# Reading the interface of a minibinder for ModE

An isoleucine on a strand of the molybdate-binding domain of ModE offers a partner both a backbone to pair with and a branched hydrocarbon side chain to lean on. That domain is the target here, and its partner is a 79-residue minibinder. All structures and outcomes below are computed, so experiments could tell a different story.

Target sequence: MKLSARNVLKGKVKRIVHGSVNSEIVVELPGGVEITSIITKNSAENMGLKEGSEVYAVIKSTSVILASD

Starting binder sequence: SLREAIIKRLREYIKELEKLEAEAEPDGDEDVVITVAIIRDKNGRVILVDMEYDPDVRNKESIREAREFFERTLKEVEQ

The two are predicted to dock like this:
């Protein structure tokens, strides 16, 4: 693996808002955490996404910020 | 701080999207363009931002919508 371990988060689609070109997909994770993702409307339709769909969010290790106060 | 780091990342992504938007075409492939995401904790605070795109395909309106999403997010976090 050329990067650190991939982060794969399983969740359920909570809400979908279709725009003209993109769709906003809100995914609920355990602990009240939410992911909001913007993907093309065609992609969302091709995947058959709807409320309740089980999905996986894959987050690059390089996107993770470690911060402390 | 995490807040400051998120603001910095959002500004970097917005700047990158502005550059992509300048070179984009109205008829780019809508299926493979830009994916942007944020993660909010249980209190609604933004704790992660991410952007991924295919460098070979550019849809101008998808890029604009992604930029506008991050601009709204930046405004929220800066408050």
């Amino acid at each position: 693996m050329k990067l650190s371990a991939r982060n794969v988060l399983k969740g359920k689609v909570k809400r979908i808002v279709h725009g003209s070109v993109n769709s906003e997909i809100v995914v609920e994770l355990p602990g009240g955490v939410e992911i909001t993702s913007i993907i093309t409307k065609n992609s969302a339709e091709n995947m058959g996404l709807k409320e309740g769909s089980e999905v996986y969010a894959v987050i690059k290790s390089t996107s993770v910020i470690l911060a402390s106060d | 701080s995490l807040r400051e780091a998120i603001i910095k990342r959002l500004r970097e992504y917005i700047k990158e999207l502005e550059k992509l938007e300048a070179e984009a075409e109205p008829d780019g492939d809508e299926d493979v363009v830009i994916t942007v995401a944020i993660i909010r904790d249980k209190n609604g605070r933004v704790i992660l931002v991410d952007m991924e795109y295919d460098p070979d395909v550019r849809n101008k309106e998808s890029i604009r919508e992604a930029r506008e999403f991050f601009e709204r997010t930046l405004k929220e976090v800066e408050q």

At the start, the binder's first strand pairs with that isoleucine, target Ile38, and with target Thr36 and Glu34. Its first helix lies against target Ile65, and its second helix reaches target Ser20, Val21 and Asn22. Each variant is compared with the parent sequence, meaning the best design up to that point.

## 1. Arg9Asp and Asp31Ile

Problem: What happens when Arg9Asp in the binder's first helix is combined with Asp31Ile in a loop?

Solution: The pair is expected to hurt. In the parent sequence, Arg9 hydrogen-bonds to the backbone of target Ser63 and rests on target Ile65, while Asp31 grazes target Asn42. The variant cannot be placed reliably on the target. A short, acidic aspartate probably cannot do the arginine's job, but either mutation could be responsible.

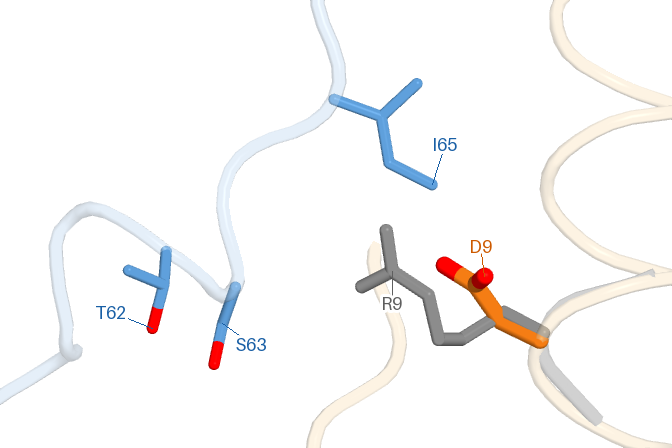
Arg9Asp, overlaid on the parent's pose near target Thr62, Ser63 and Ile65, with the old side chain gray, the new one orange and target residues blue. Here and below, any dashes link polar atoms that lie close in one sampled model; some don't hold up in repeat predictions, and the text doesn't count them.

## 2. Phe69Trp

Problem: How does Phe69Trp, in the second helix, affect the design?

Solution: It is expected to hurt. Binder Phe69 lies against target Thr36 and Ile38, and with tryptophan the binding geometry becomes uncertain. The double ring may be too large for this surface.

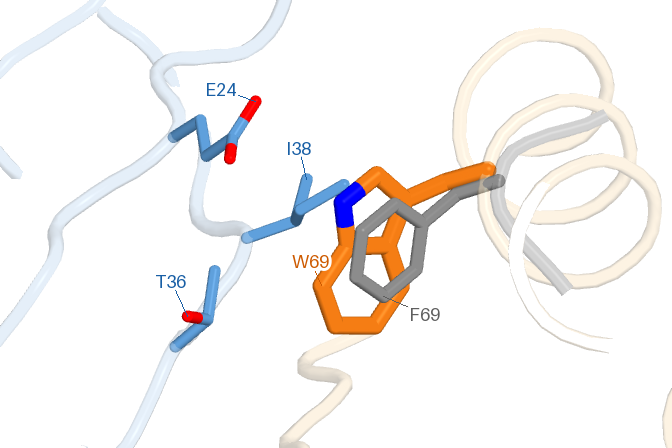
Phe69Trp beside target Glu24, Thr36 and Ile38.

## 3. Ile38Val

Problem: Ile38Val removes a carbon from a side chain on the binder's first strand. What follows?

Solution: Little change is expected, and the parent sequence stays. Valine keeps the backbone hydrogen bond to target Thr36 but no longer nestles against that residue. Binder Met51 also loses its backbone hydrogen bond to target Lys60. Neither lost contact appears essential.

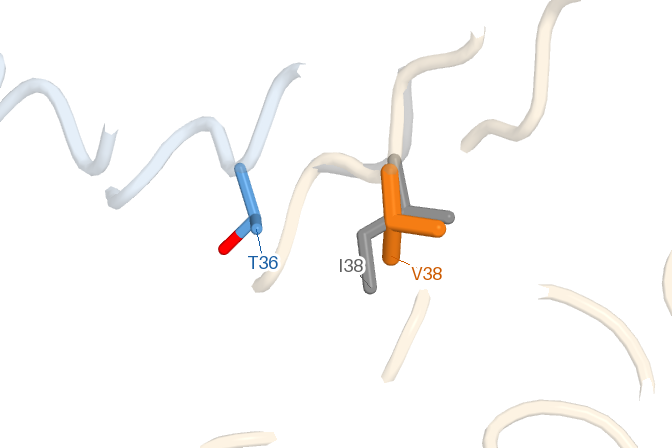
Binder Ile38Val opposite target Thr36.

## 4. Val36Leu and Lys42Gln

Problem: What do Val36Leu on the first strand and Lys42Gln in the following loop do together?

Solution: They are expected to neither help nor hurt. Leucine retains valine's backbone pairing and packing with target Ile38, and glutamine meets target Gly32 as lysine does. Binder Ala37 loses contact with target Ser37, and binder Met51 with target Lys60, at no evident net cost.

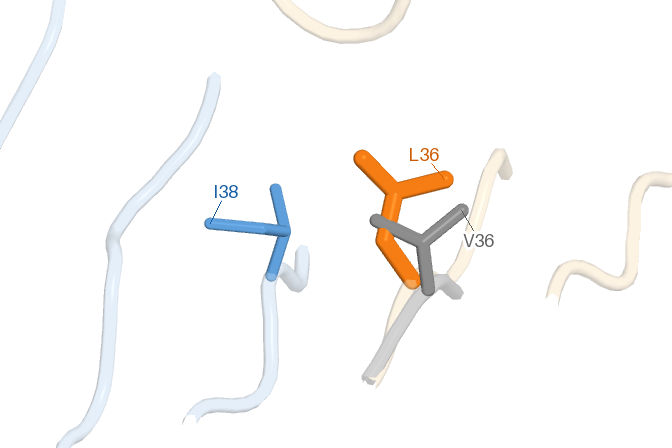
Val36Leu next to target Ile38.

## 5. Leu2Phe

Problem: Leu2Phe puts a ring at the start of the first helix. How does it fare?

Solution: The expected effect is neutral. Both side chains lie against target Ile65 and Ala67, so this nonpolar patch seems to accept either shape.

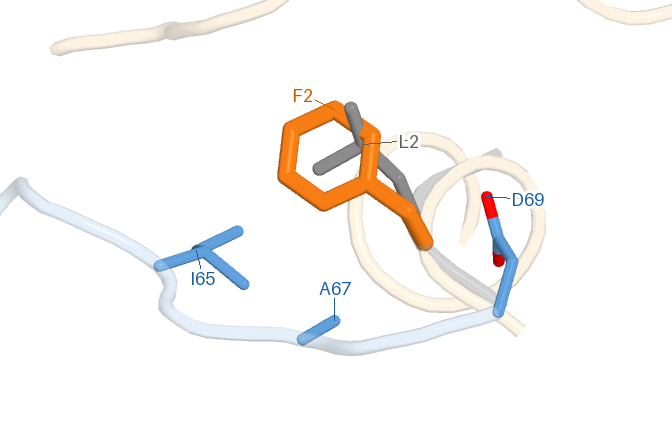
Leu2Phe with target Ile65, Ala67 and Asp69.

## 6. Ile6Val

Problem: What does Ile6Val do, a turn further along that helix?

Solution: Predicted binding stays about level. Either residue only brushes target Ile65. The variant loses the salt bridge from binder Asp50 and the backbone hydrogen bond from binder Met51, both to target Lys60, which suggests that the design depends little on them.

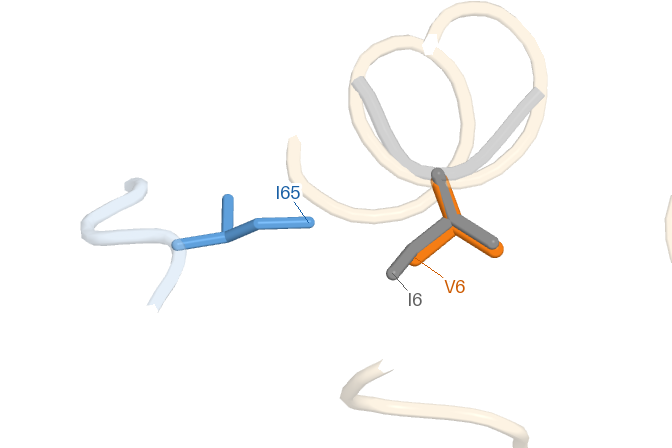
Ile6Val near target Ile65.

## 7. Asp31Leu and Ile38Leu

Problem: How does the binder respond to Asp31Leu in the loop plus Ile38Leu on the first strand?

Solution: These mutations are expected to hurt. Beforehand, binder Asp31 skims target Asn42, and binder Ile38 pairs with and leans on target Thr36. Afterward, no dependable arrangement of the complex emerges. Leucine favors strands less than isoleucine does, and a greasy residue may not suit the loop, but the effects cannot be separated.

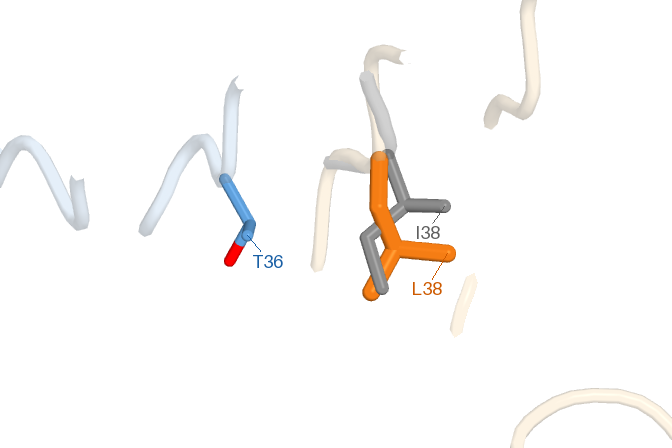
Binder Ile38Leu opposite target Thr36.

## 8. Val33Glu

Problem: Val33Glu adds a charge to the loop before the binder's first strand. What is the effect?

Solution: This mutation is expected to help, and the variant becomes the parent sequence. Valine hardly reaches target Thr40, whereas glutamate lies against it and hydrogen-bonds to target Thr40 and Ser43. A longer side chain ending in a carboxylate plausibly suits these hydroxyl-bearing residues. Binder Asp31 also settles against target Asn42.

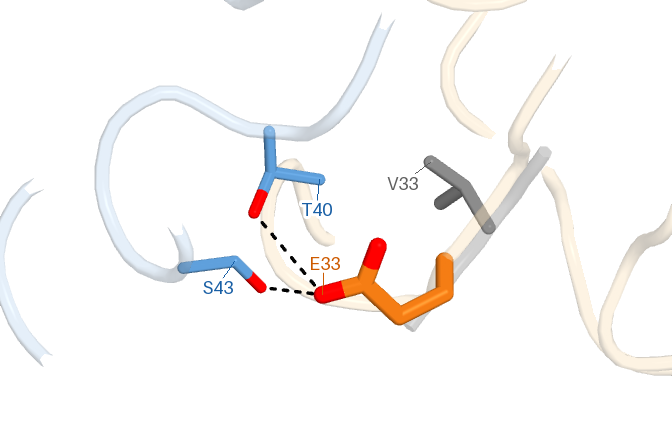
Binder Val33Glu with target Thr40 and Ser43.

## 9. Phe69Tyr

Problem: What comes of adding a ring hydroxyl in the second helix with Phe69Tyr?

Solution: The addition is expected to hurt. Tyrosine keeps the contacts with target Thr36 and Ile38 and adds packing and a hydrogen bond with target Glu24, while binder Glu52 meets target Lys60. However, binder Ala37 and Ile38 lose their packing against target Ser37 and Thr36, and binder Met51 loses its bond to target Lys60. Accommodating the hydroxyl may disturb the neighboring strands.

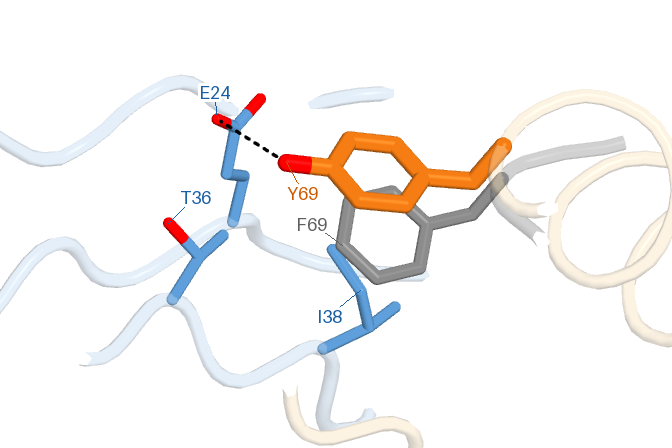
Phe69Tyr beside target Glu24, Thr36 and Ile38.

## 10. Asp41Asn

Problem: Asp41Asn removes a charge from the loop after the first strand. How does the variant compare?

Solution: No real difference is expected. Both residues sit at the fringe of target Gly32 and Val33, and the charge seems dispensable. A new hydrogen bond from binder Ser62 to target Asn22 brings no clear gain.

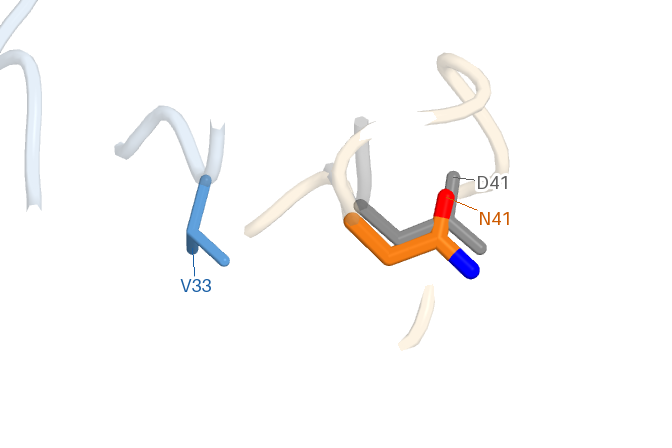
Asp41Asn near target Val33.

## 11. Ile38Ala

Problem: What happens when Ile38Ala leaves just a methyl group at this position of the binder's first strand?

Solution: Alanine is expected to help, and it joins Glu33 in the parent sequence. The backbone hydrogen bond to target Thr36 survives, while the packing there disappears, as does the bond from binder Glu65 to the backbone of target Asn22. These losses do not explain the gain. Alanine might relieve crowding that valine, still branched, does not.

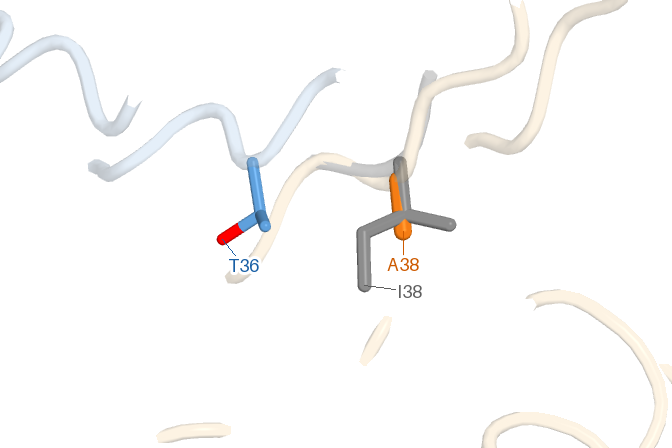
Binder Ile38Ala opposite target Thr36.

## 12. Arg40Leu

Problem: How does Arg40Leu, at the end of the first strand, change the prediction?

Solution: It is expected to hurt badly. Leucine preserves the backbone pairing with target Glu34. Elsewhere, binder Ile6 loses its packing with target Ile65, while binder Glu61 gains contact with target Ser20 and binder Ser62 hydrogen-bonds to target Asn22. These shifts hardly account for so large a drop, though the position may need a long, polar or positively charged side chain.

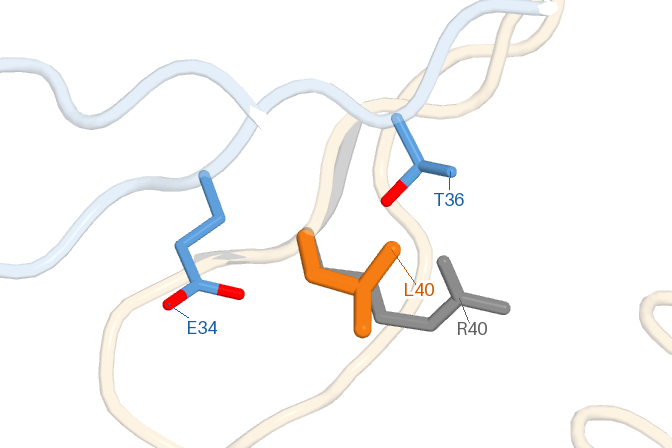
Arg40Leu with target Glu34 and Thr36.

## 13. Val36Tyr

Problem: Val36Tyr places an aromatic ring on the first strand. What is the result?

Solution: The ring is expected to hurt. Pairing and packing with target Ile38 persist, but the backbone hydrogen bond that binder Val36 now makes to target Ser37 is lost. So are binder Glu33's bond to target Thr40 and the packing of binder Asp31 and Ile6 against target Asn42 and Ile65. Since leucine is tolerated in variant 4, tyrosine's greater bulk may be nudging the binder out of place.

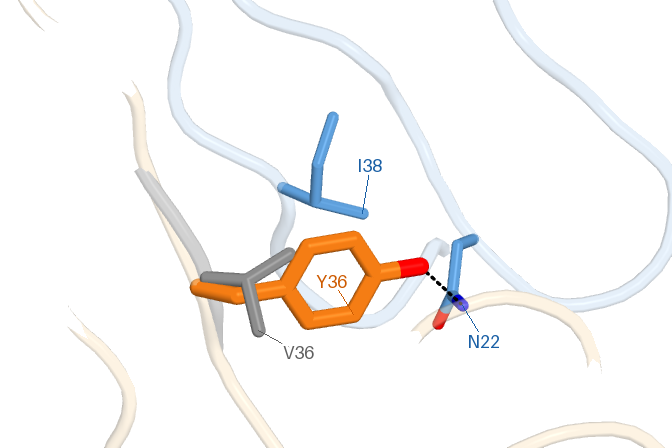
Val36Tyr near target Asn22 and Ile38.

## 14. Asp31Asn and Ile34Leu

Problem: What is the joint effect of Asp31Asn in the loop and Ile34Leu at the start of the first strand?

Solution: Together they are expected to help, and both enter the parent sequence. Asparagine rests against target Asn42 just as aspartate does. Leucine, like isoleucine, makes only glancing contact with target Ile38, Ile39 and Thr40. The contacts leave the gain unexplained, and neither mutation can be credited alone.

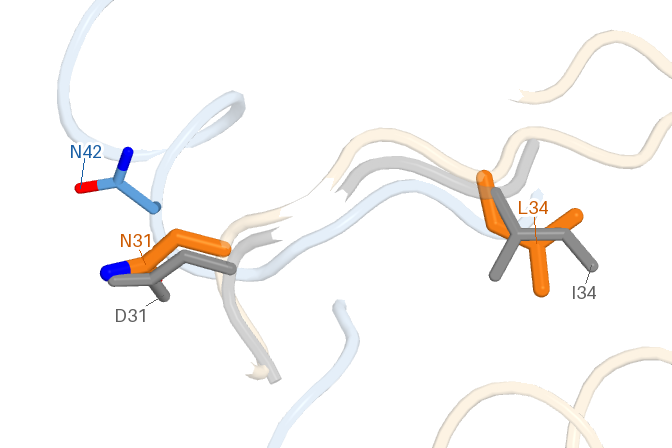
Ile34Leu and Asp31Asn, shown with target Asn42.

## 15. Ala37Ser

Problem: Ala37Ser adds a hydroxyl midway along the first strand. How does it fare?

Solution: It is expected to make little difference, so alanine stays. The new serine keeps the packing with target Ser37 and hydrogen-bonds to it, but binder Val36 loses its backbone bond to the same residue. The exchange may simply cancel out.

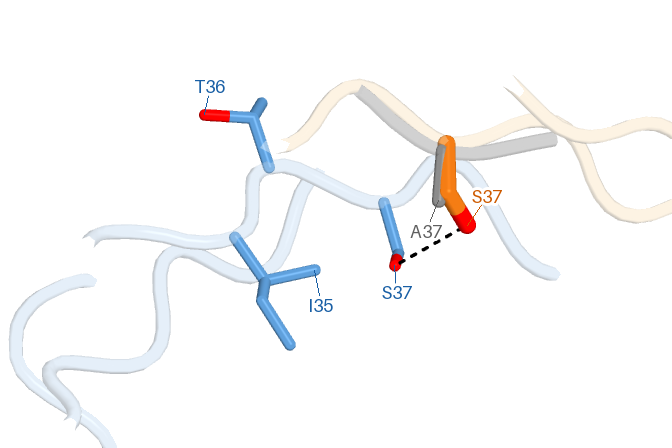
Binder Ala37Ser alongside target Ile35, Thr36 and Ser37.

## 16. Asp41Leu

Problem: What does Asp41Leu do in the loop after the first strand?

Solution: Leucine here is expected to hurt a great deal. Like aspartate, it scarcely meets target Gly32 and Val33. Binder Thr35 loses contact with target Ile39, although the second helix gains hydrogen bonds to target Ser20 and Asn22. The contacts offer no clear cause. Because asparagine is tolerated, a small polar residue may be needed to shape the binder's own turn.

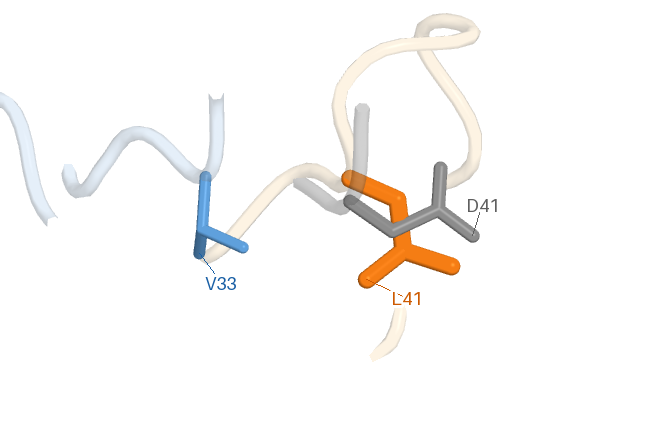
Asp41Leu near target Val33.

## 17. Lys42Gln

Problem: What does the loop mutation Lys42Gln do on its own?

Solution: Predicted binding is essentially unchanged. Glutamine lies against target Gly32 as lysine does, so this contact apparently needs no positive charge.

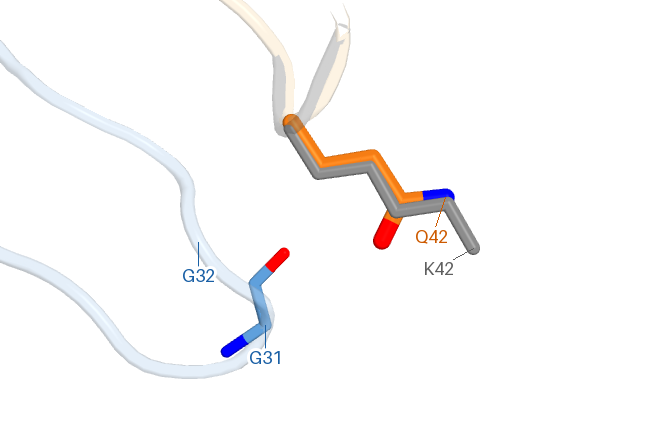
Lys42Gln beside target Gly31 and Gly32.

## 18. Asp50Thr

Problem: How does Asp50Thr, on the second strand, compare with the parent sequence?

Solution: Threonine is expected to help and is carried forward. Aspartate touches and hydrogen-bonds to target Ser63, whereas threonine only skirts target Ile59 and Ser63. Binder Leu48 gains packing with target Ile65 as binder Leu2 and Ala5 lose it, and binder Ile39 parts from target Ile59. The contacts alone do not explain the gain. Threonine's preference for strands, or the removal of a charge beside a nonpolar patch, may contribute.

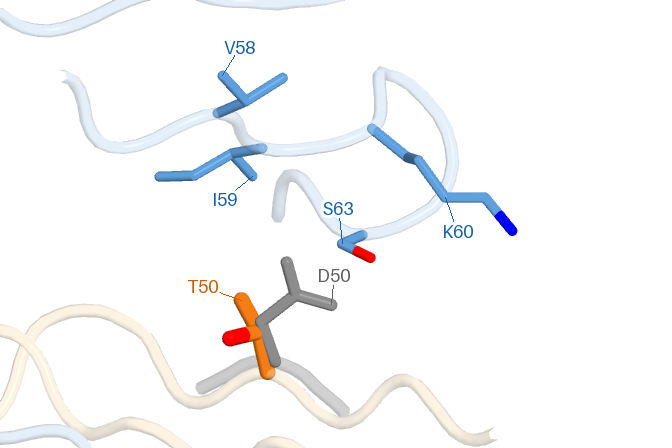
Asp50Thr with target Val58, Ile59, Lys60 and Ser63.

## 19. Val32Ala

Problem: What follows from Val32Ala in the loop before the first strand?

Solution: Neither help nor harm is expected, and valine stays. Both residues are almost out of reach of target Thr40, so there is probably little to lose.

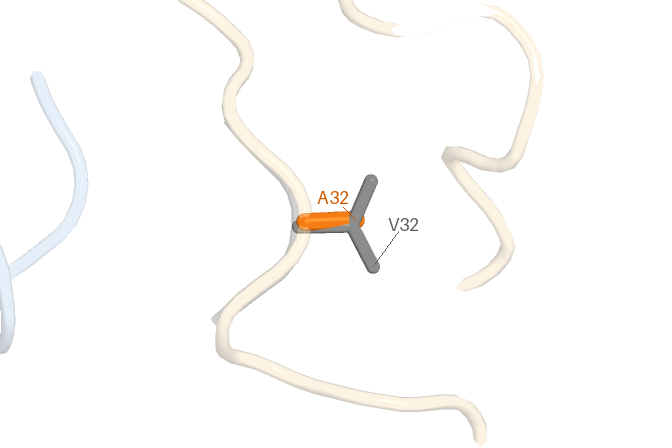
Val32Ala, with no target residue close enough to be drawn.

## The resulting design

Variant 18 is the best overall, and it is predicted to be far better than the start. It carries Asp31Asn, Val33Glu, Ile34Leu, Ile38Ala and Asp50Thr.

Final binder sequence: SLREAIIKRLREYIKELEKLEAEAEPDGDENVELTVAAIRDKNGRVILVTMEYDPDVRNKESIREAREFFERTLKEVEQ

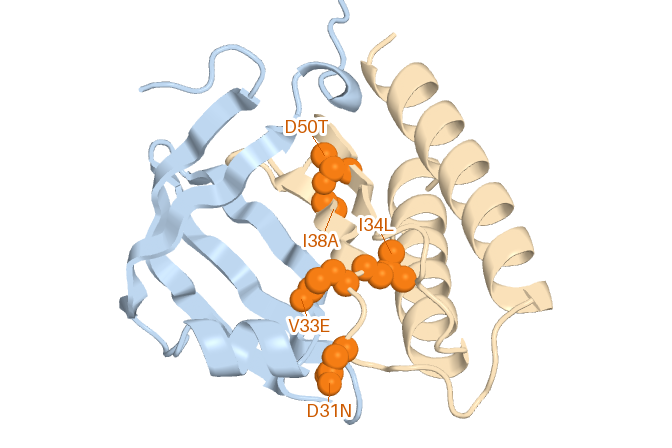
The whole final complex, with the target pale blue, the binder pale orange and side chains that differ from the start as orange spheres.

## What this target wants from a binder

The predictions favor a strand whose positions 36, 38 and 40 pair through the backbone with target Ile38, Thr36 and Glu34. Along that binder strand, they favor a modest aliphatic residue at 36, alanine or serine at 37, alanine at 38 and arginine over leucine at 40. In the preceding stretch they favor glutamate at 33, reaching target Thr40 and Ser43, and Asn31 together with Leu34.

Around this core, the favored design sets binder Phe69 against target Thr36 and Ile38, and binder Leu48 against target Ile59, Val64 and Ile65. It keeps binder Arg9 by target Ser63 and Ile65, with threonine at binder position 50 and aspartate or asparagine at 41. Binder positions 2, 6, 32 and 42 tolerate the substitutions tried.

The predictions argue most strongly against leucine at binder positions 40 and 41, and also against tyrosine at 36 and tyrosine or tryptophan at 69. Hydrophobic residues at 31, aspartate at 9 and leucine at 38 are suspect, though they appear only in paired mutations. An added hydrogen bond is not enough by itself to improve predicted binding, and is best weighed against what shifts elsewhere in the interface.